The target is a bacterial NUDIX domain-containing protein, from a family best known for hydrolysing nucleoside diphosphate derivatives.

Target sequence: MHDNELWQKYEQNGTPTQGIGYSPAEFKSHPDEVMGNSHIWFWKKDATDSPEILLQKRSMTKVSKPGMFHISAGGHINIGESPVVAAVRETVEEMGININPSKLYYVGSMRIVRINPNSIVNVYLYELKGDEKFEYLDGEVDSVEWRSLENFKMITQSPNEYNLVDQGSPYFSYVIDALEHISKD

The starting design is a 66-residue minibinder: MELTEEEKKEILEELKKDFPDYEPVSEEEAKKVLREHREEYEVWDIPVEKDKNGKVYWFSLKRKKK

The site on the target comprises a strand running through Y105 to R111, a neighbouring helical face bearing P170, S173, Y174, D177 and H181, and a loop around N13. All structures and outcomes here are computed, with no affinity measurements behind them. Each step makes a substitution in the parent sequence, meaning the best design so far, and is judged against it.

## Step 1: R63E

Binder R63, in the second strand, only grazes target N13. Is R63E a gain, a loss or a wash?

Prediction: A large loss. The variant has no reliable docked pose. So faint a contact does not explain this, though the charge reversal may disturb the binder's fold or its electrostatic fit to the target.

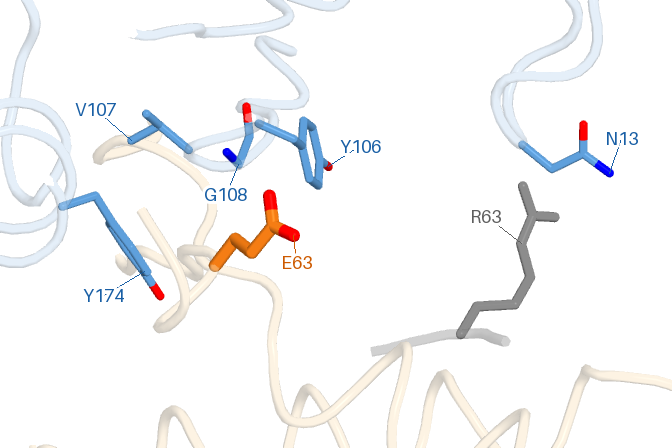
R63E overlaid on the parent's pose near target N13 and Y106, with the old side chain gray, the new one orange and target residues blue. The close-ups each come from a single predicted structure, whose polar contacts are dashed; the discussion ignores those that don't recur across predictions.

## Step 2: R35E

Binder R35, in the second helix, forms a salt bridge with target D177 and rests against H181. Does binding go down after R35E?

Prediction: Yes, it drops sharply. The complex can no longer be modelled with confidence. Glutamate cannot keep the salt bridge and would probably repel D177.

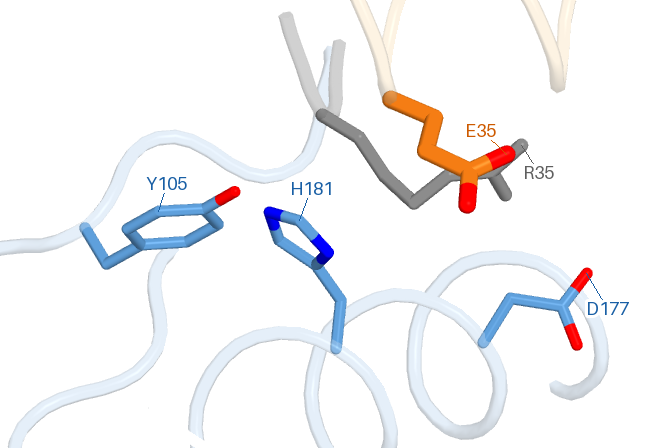
R35E with target Y105, D177 and H181.

## Step 3: I46K

Binder I46, in the first strand, lies against target R111. What does I46K do to binding?

Prediction: It severely impairs binding. No dependable pose emerges. Isoleucine suits a strand and can cover the hydrocarbon part of an arginine, whereas lysine likely brings two positive charges together.

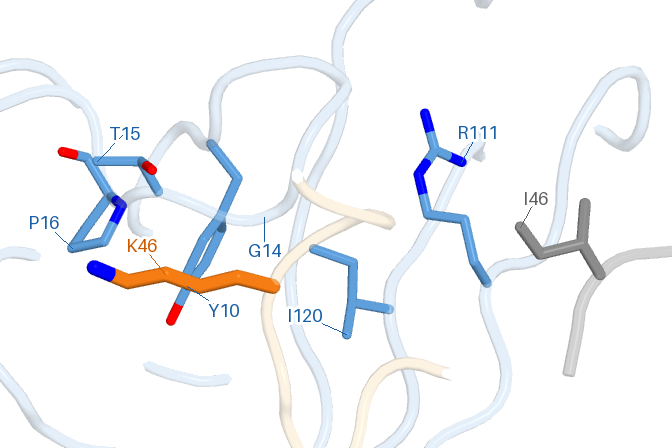
I46K overlaid on the parent's pose near target T15, R111 and I120.

## Step 4: D18N

Binder D18, in the first helix, just brushes target N13. Following D18N, how does the binder compare with the parent sequence?

Prediction: It binds comparably. N18 has no consistent target contact, suggesting that this peripheral charge matters little. The substitution is not kept.

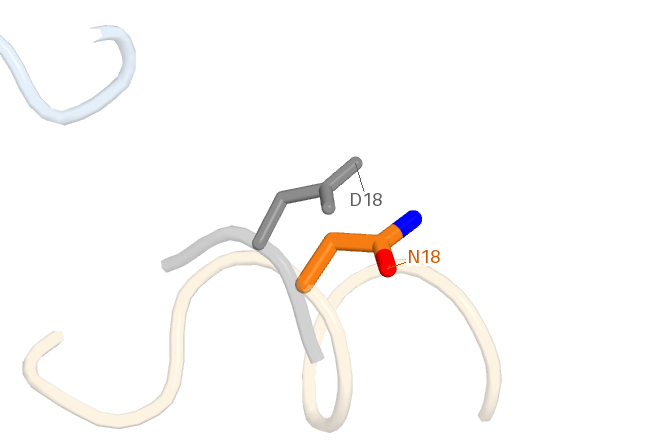
D18N, with no target residue near enough to draw.

## Step 5: D45N

Binder D45, in the first strand, makes backbone-to-backbone hydrogen bonds with target S109 and R111. It also sits against P170 and Y174 and hydrogen-bonds to the latter. Does D45N reduce binding?

Prediction: No, it increases it. N45 retains these contacts, adds a hydrogen bond to the backbone of target S109 and reaches M110. Asparagine is about the size of aspartate, but its amide can donate hydrogen bonds and is less costly to bury, which probably suits this enclosed spot. D45N joins the parent sequence.

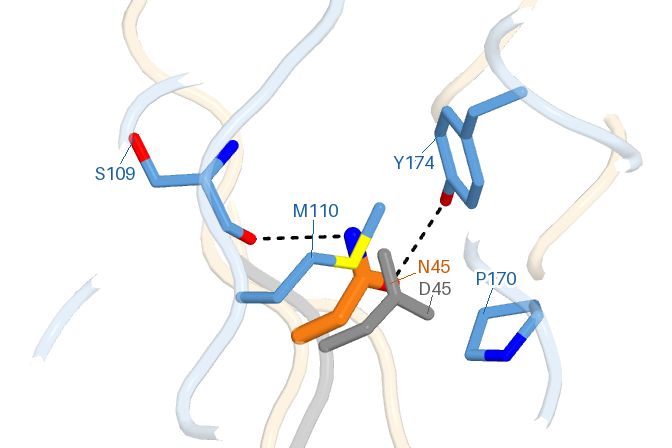
D45N with target S109, M110, P170 and Y174.

## Step 6: R35L

Binder R35 still pairs with target D177 and leans on H181. Does R35L come out as a gain, a loss or a wash?

Prediction: A heavy loss. L35 nestles against target A178 and H181, and binder K31 picks up a salt bridge to D177. Apparently neither the nonpolar contact nor the substitute ion pair makes up for the arginine.

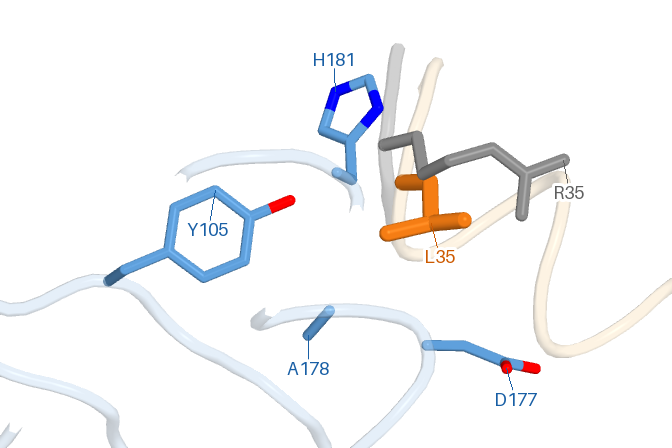
R35L with target D177, A178 and H181.

## Step 7: W44E

Binder W44, in the first strand, spreads across target N13, G14, S109, R111 and I120. Is binding lower after W44E?

Prediction: Yes, far lower. The variant finds no convincing pose. Glutamate might in principle pair with R111, but it probably cannot replace a broad ring that spans the target's loop and strands.

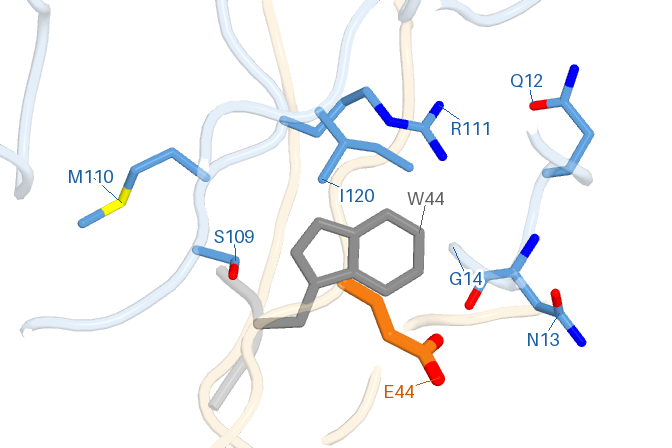
W44E overlaid on the parent's pose near target N13, G14, S109, R111 and I120.

## Step 8: R35M

Methionine is long and flexible, like the binder's R35 that reaches target D177 and H181, but carries no charge. What effect does R35M have on binding?

Prediction: It greatly impairs binding. The docked arrangement becomes uncertain. With glutamate, leucine and methionine all faring badly, the likely requirement is arginine's positive, hydrogen-bonding tip opposite D177, and length alone seems insufficient.

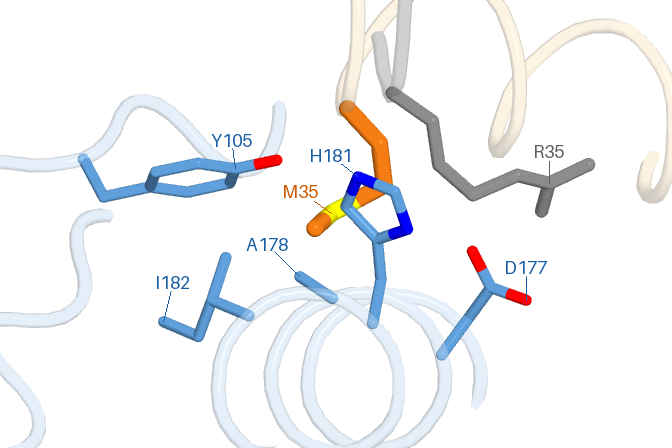
R35M overlaid on the parent's pose near target D177, A178 and H181.

## Step 9: E42R

Binder E42, in the first strand, makes only glancing contact with target Y106. How does the E42R variant compare with the parent sequence?

Prediction: It binds much worse. R42 holds no stable contact, binder V43 loses its backbone hydrogen bonds to target Y106 and S109, and binder Y22 loses its bond to N13. The strand pairing seems to loosen, although E42's own slight contact does not explain why.

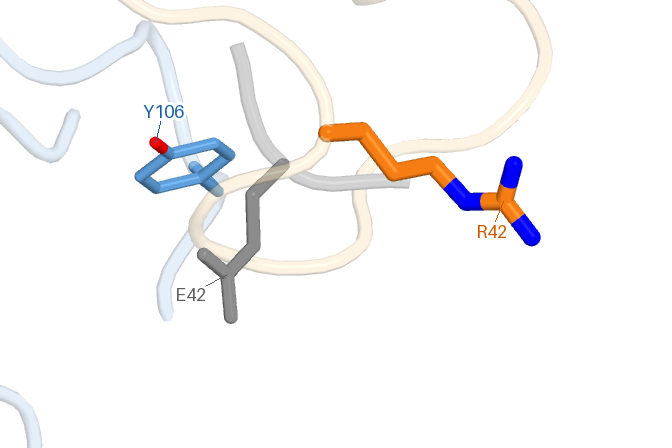
E42R beside target Y106.

## Step 10: Y22H

Binder Y22, in a loop, hydrogen-bonds to the backbone of target N13. Does Y22H reduce binding?

Prediction: Yes, substantially. H22 keeps that bond, but contacts shift elsewhere: binder W58 leaves target S169, L34 leaves G108, and binder Y57 and F59 meet P170. The hydrogen bond alone is evidently not enough, and the smaller, more polar ring may support the binder's pose less well.

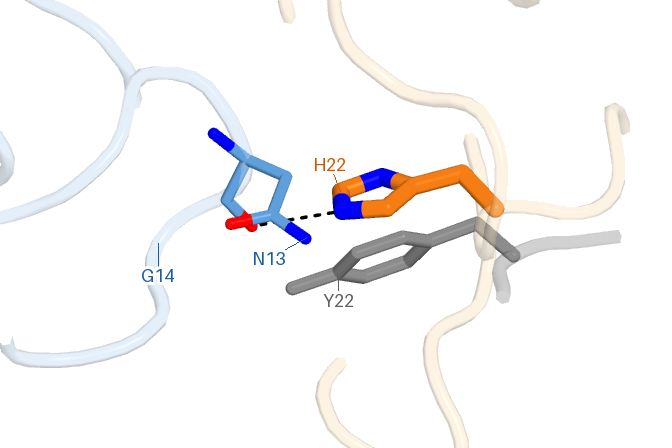
Y22H with target N13 and G14.

## Step 11: Y22W

The parent sequence still has Y22 bonded to the backbone of target N13. Is Y22W a gain, a loss or a wash?

Prediction: A gain. W22 preserves the bond, while a few packing contacts lapse, including binder F19 with target N13 and binder W44 with S109. The contacts do not account for the improvement. Histidine, tyrosine and tryptophan rank in order of size, so a larger ring may brace this loop better. Y22W is carried forward alongside D45N.

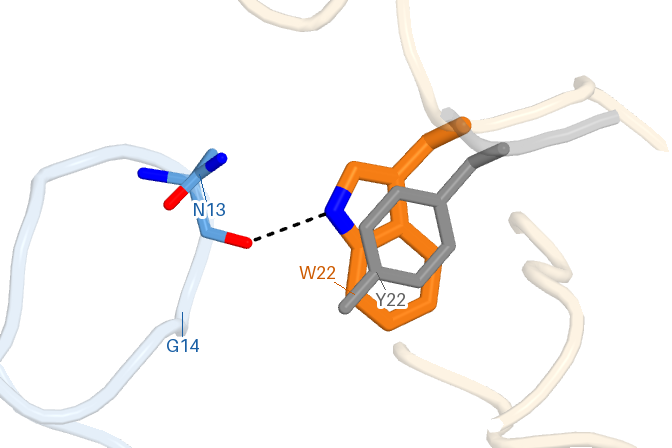
Y22W with target N13 and G14.

## Step 12: E42R

With W22 now in the parent sequence, binder E42 still only skims target Y106. Does binding fall after E42R in this background?

Prediction: No, it stays about level. R42 settles against Y106 and the strand pairing survives, though binder L34 loses contact with target V107 and G108. The contrast with step 9 suggests that a substitution's effect depends on its background, with W22 perhaps steadying the pose. E42R is not adopted.

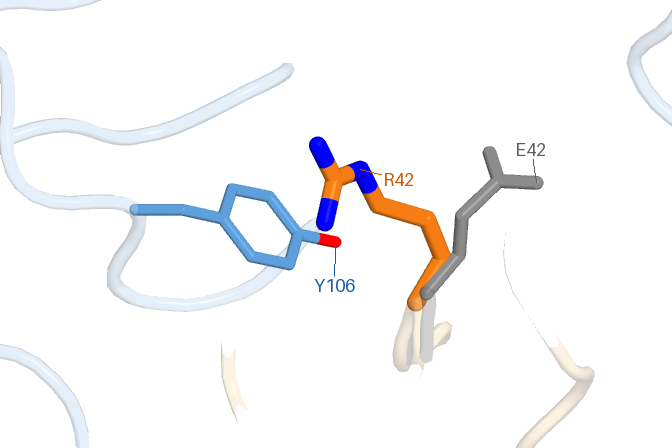
E42R beside target Y106, in the design carrying W22.

## Step 13: R63S

In the current parent sequence, binder R63 hydrogen-bonds to the backbone of target N13. What does R63S do to binding?

Prediction: It impairs binding badly. S63 makes no lasting contact, and binder D21 also loses its hydrogen bond to N13. A new bond from binder K66 to target T15 does not compensate. Serine and glutamate both lack arginine's reach and positive charge, which may help organize the binder around this target loop.

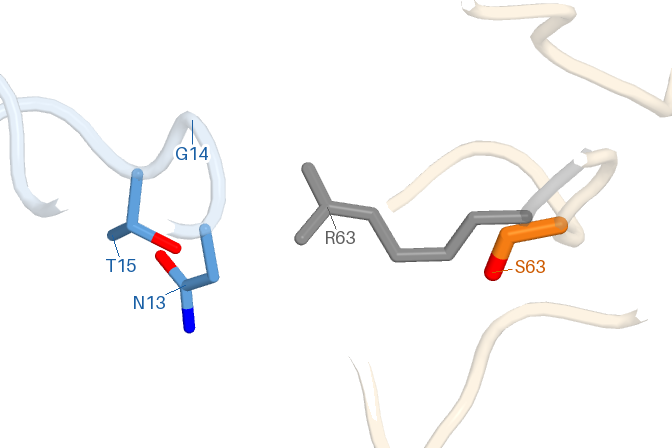
R63S with target N13, G14 and T15.

## Step 14: E14L

Binder E14, in the first helix, has no regular contact with the target. After E14L, how does binding compare with that of the parent sequence?

Prediction: It is much the same. L14 also stays off the target, so its nonpolar surface presumably has nothing there to cover. Hydrogen bonds from binder R38 to target Y105 and from the N45 side chain to S109 drop out without evident cost. The parent sequence stands.

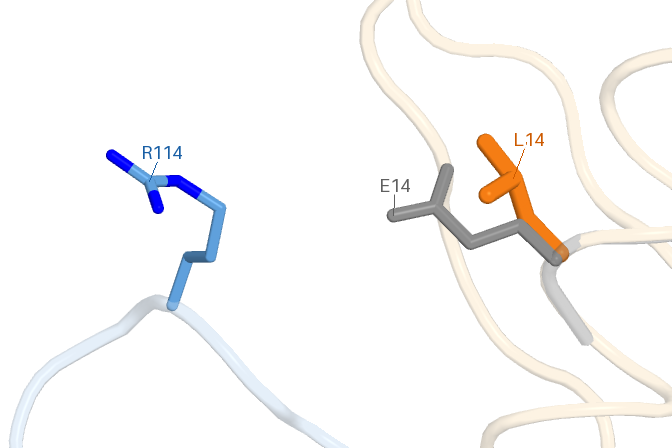
E14L with target R114.

## Step 15: L34M

Binder L34, in the second helix, fits against target Y106, V107, G108 and Y174. Does L34M reduce binding?

Prediction: No, binding holds. M34 touches only Y106 and V107, while binder V43 gains contact with Y174. This patch seems to accept either of these similarly sized nonpolar side chains. L34 is retained.

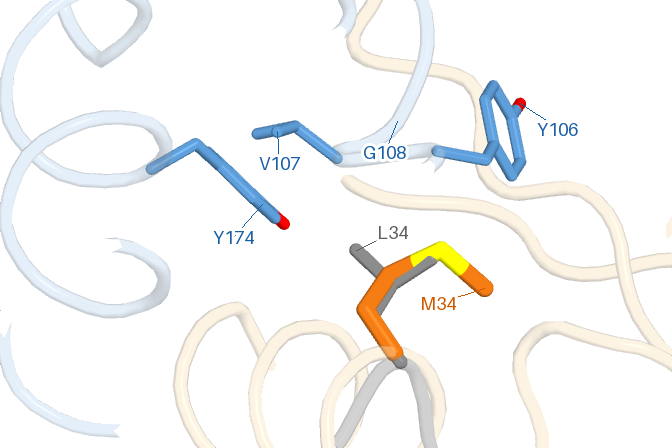
L34M with target Y106, V107, G108 and Y174.

## Step 16: V43T

Binder V43, in the first strand, uses its backbone to hydrogen-bond with target Y106 and the backbone of S109. Would V43T be a gain, a loss or a wash?

Prediction: A major loss. T43 loses both bonds and scarcely reaches Y106, and binder I46 comes away from target R111. Threonine has valine's shape but swaps a methyl for a hydroxyl. That polar group may sit poorly near the target's aromatic rings and unsettle the paired strands.

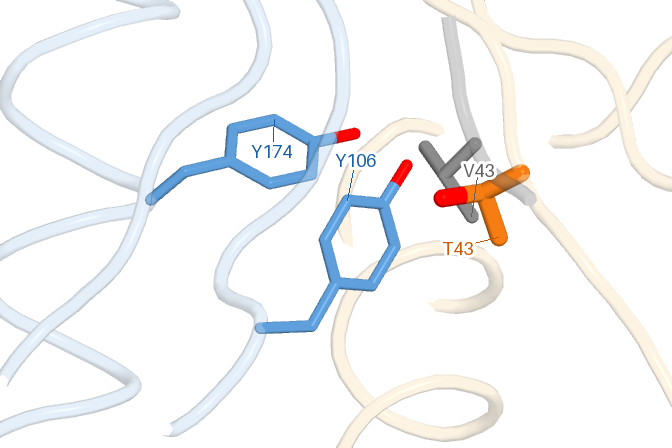
V43T with target Y106 and Y174.

## Step 17: A30G

Binder A30, in the second helix, sets its methyl against target Y174. Does binding decline with A30G?

Prediction: No, it remains about level. G30 hardly touches Y174, but binder V43 now meets that residue and the backbone of binder E27 hydrogen-bonds to it. These contacts may offset the missing methyl. The substitution is left out.

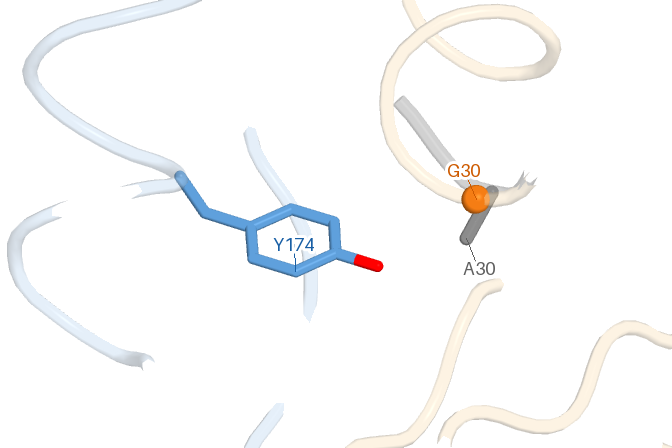
A30G beside target Y174.

## What the predictions favor

The best design overall carries Y22W/D45N and is predicted to bind far better than the start, with a confidently modelled interface.

Final sequence: MELTEEEKKEILEELKKDFPDWEPVSEEEAKKVLREHREEYEVWNIPVEKDKNGKVYWFSLKRKKK

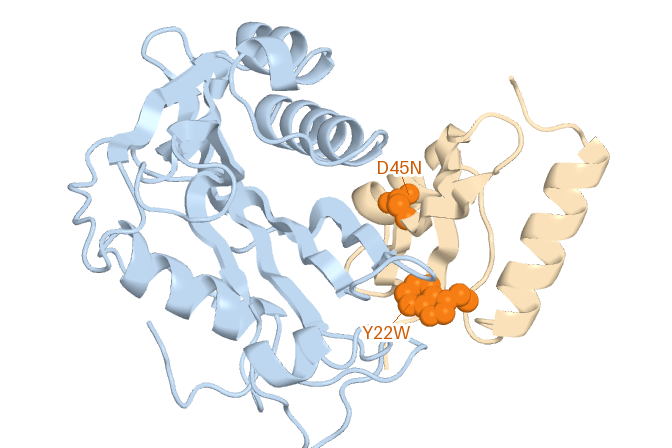
The final complex, with the target pale blue, the binder pale orange and side chains that differ from the start as orange spheres.

Along the target's strand, the predictions favor backbone pairing through binder positions 43 and 45. They prefer nonpolar valine at 43, a broad tryptophan at 44, a neutral amide at 45 and isoleucine at 46 against target R111.

On the target's helical face, they favor arginine at binder position 35 opposite D177. Leucine or methionine serves at 34, against target Y106 and V107. Binder E27, K31, W58 and S60 also contact this face, but their side-chain preferences are untested.

At the target's N13 loop, the models favor a large aromatic hydrogen-bond donor at binder position 22, tryptophan above tyrosine, and arginine at 63. The changes tried at 14, 18 and 30 make little predicted difference, while arginine at 42 is at best neutral.

The predictions argue against replacing R35 or R63, placing lysine at 46 beside target R111, making 43 polar, or trading the large rings at 22 and 44 for smaller, more polar side chains.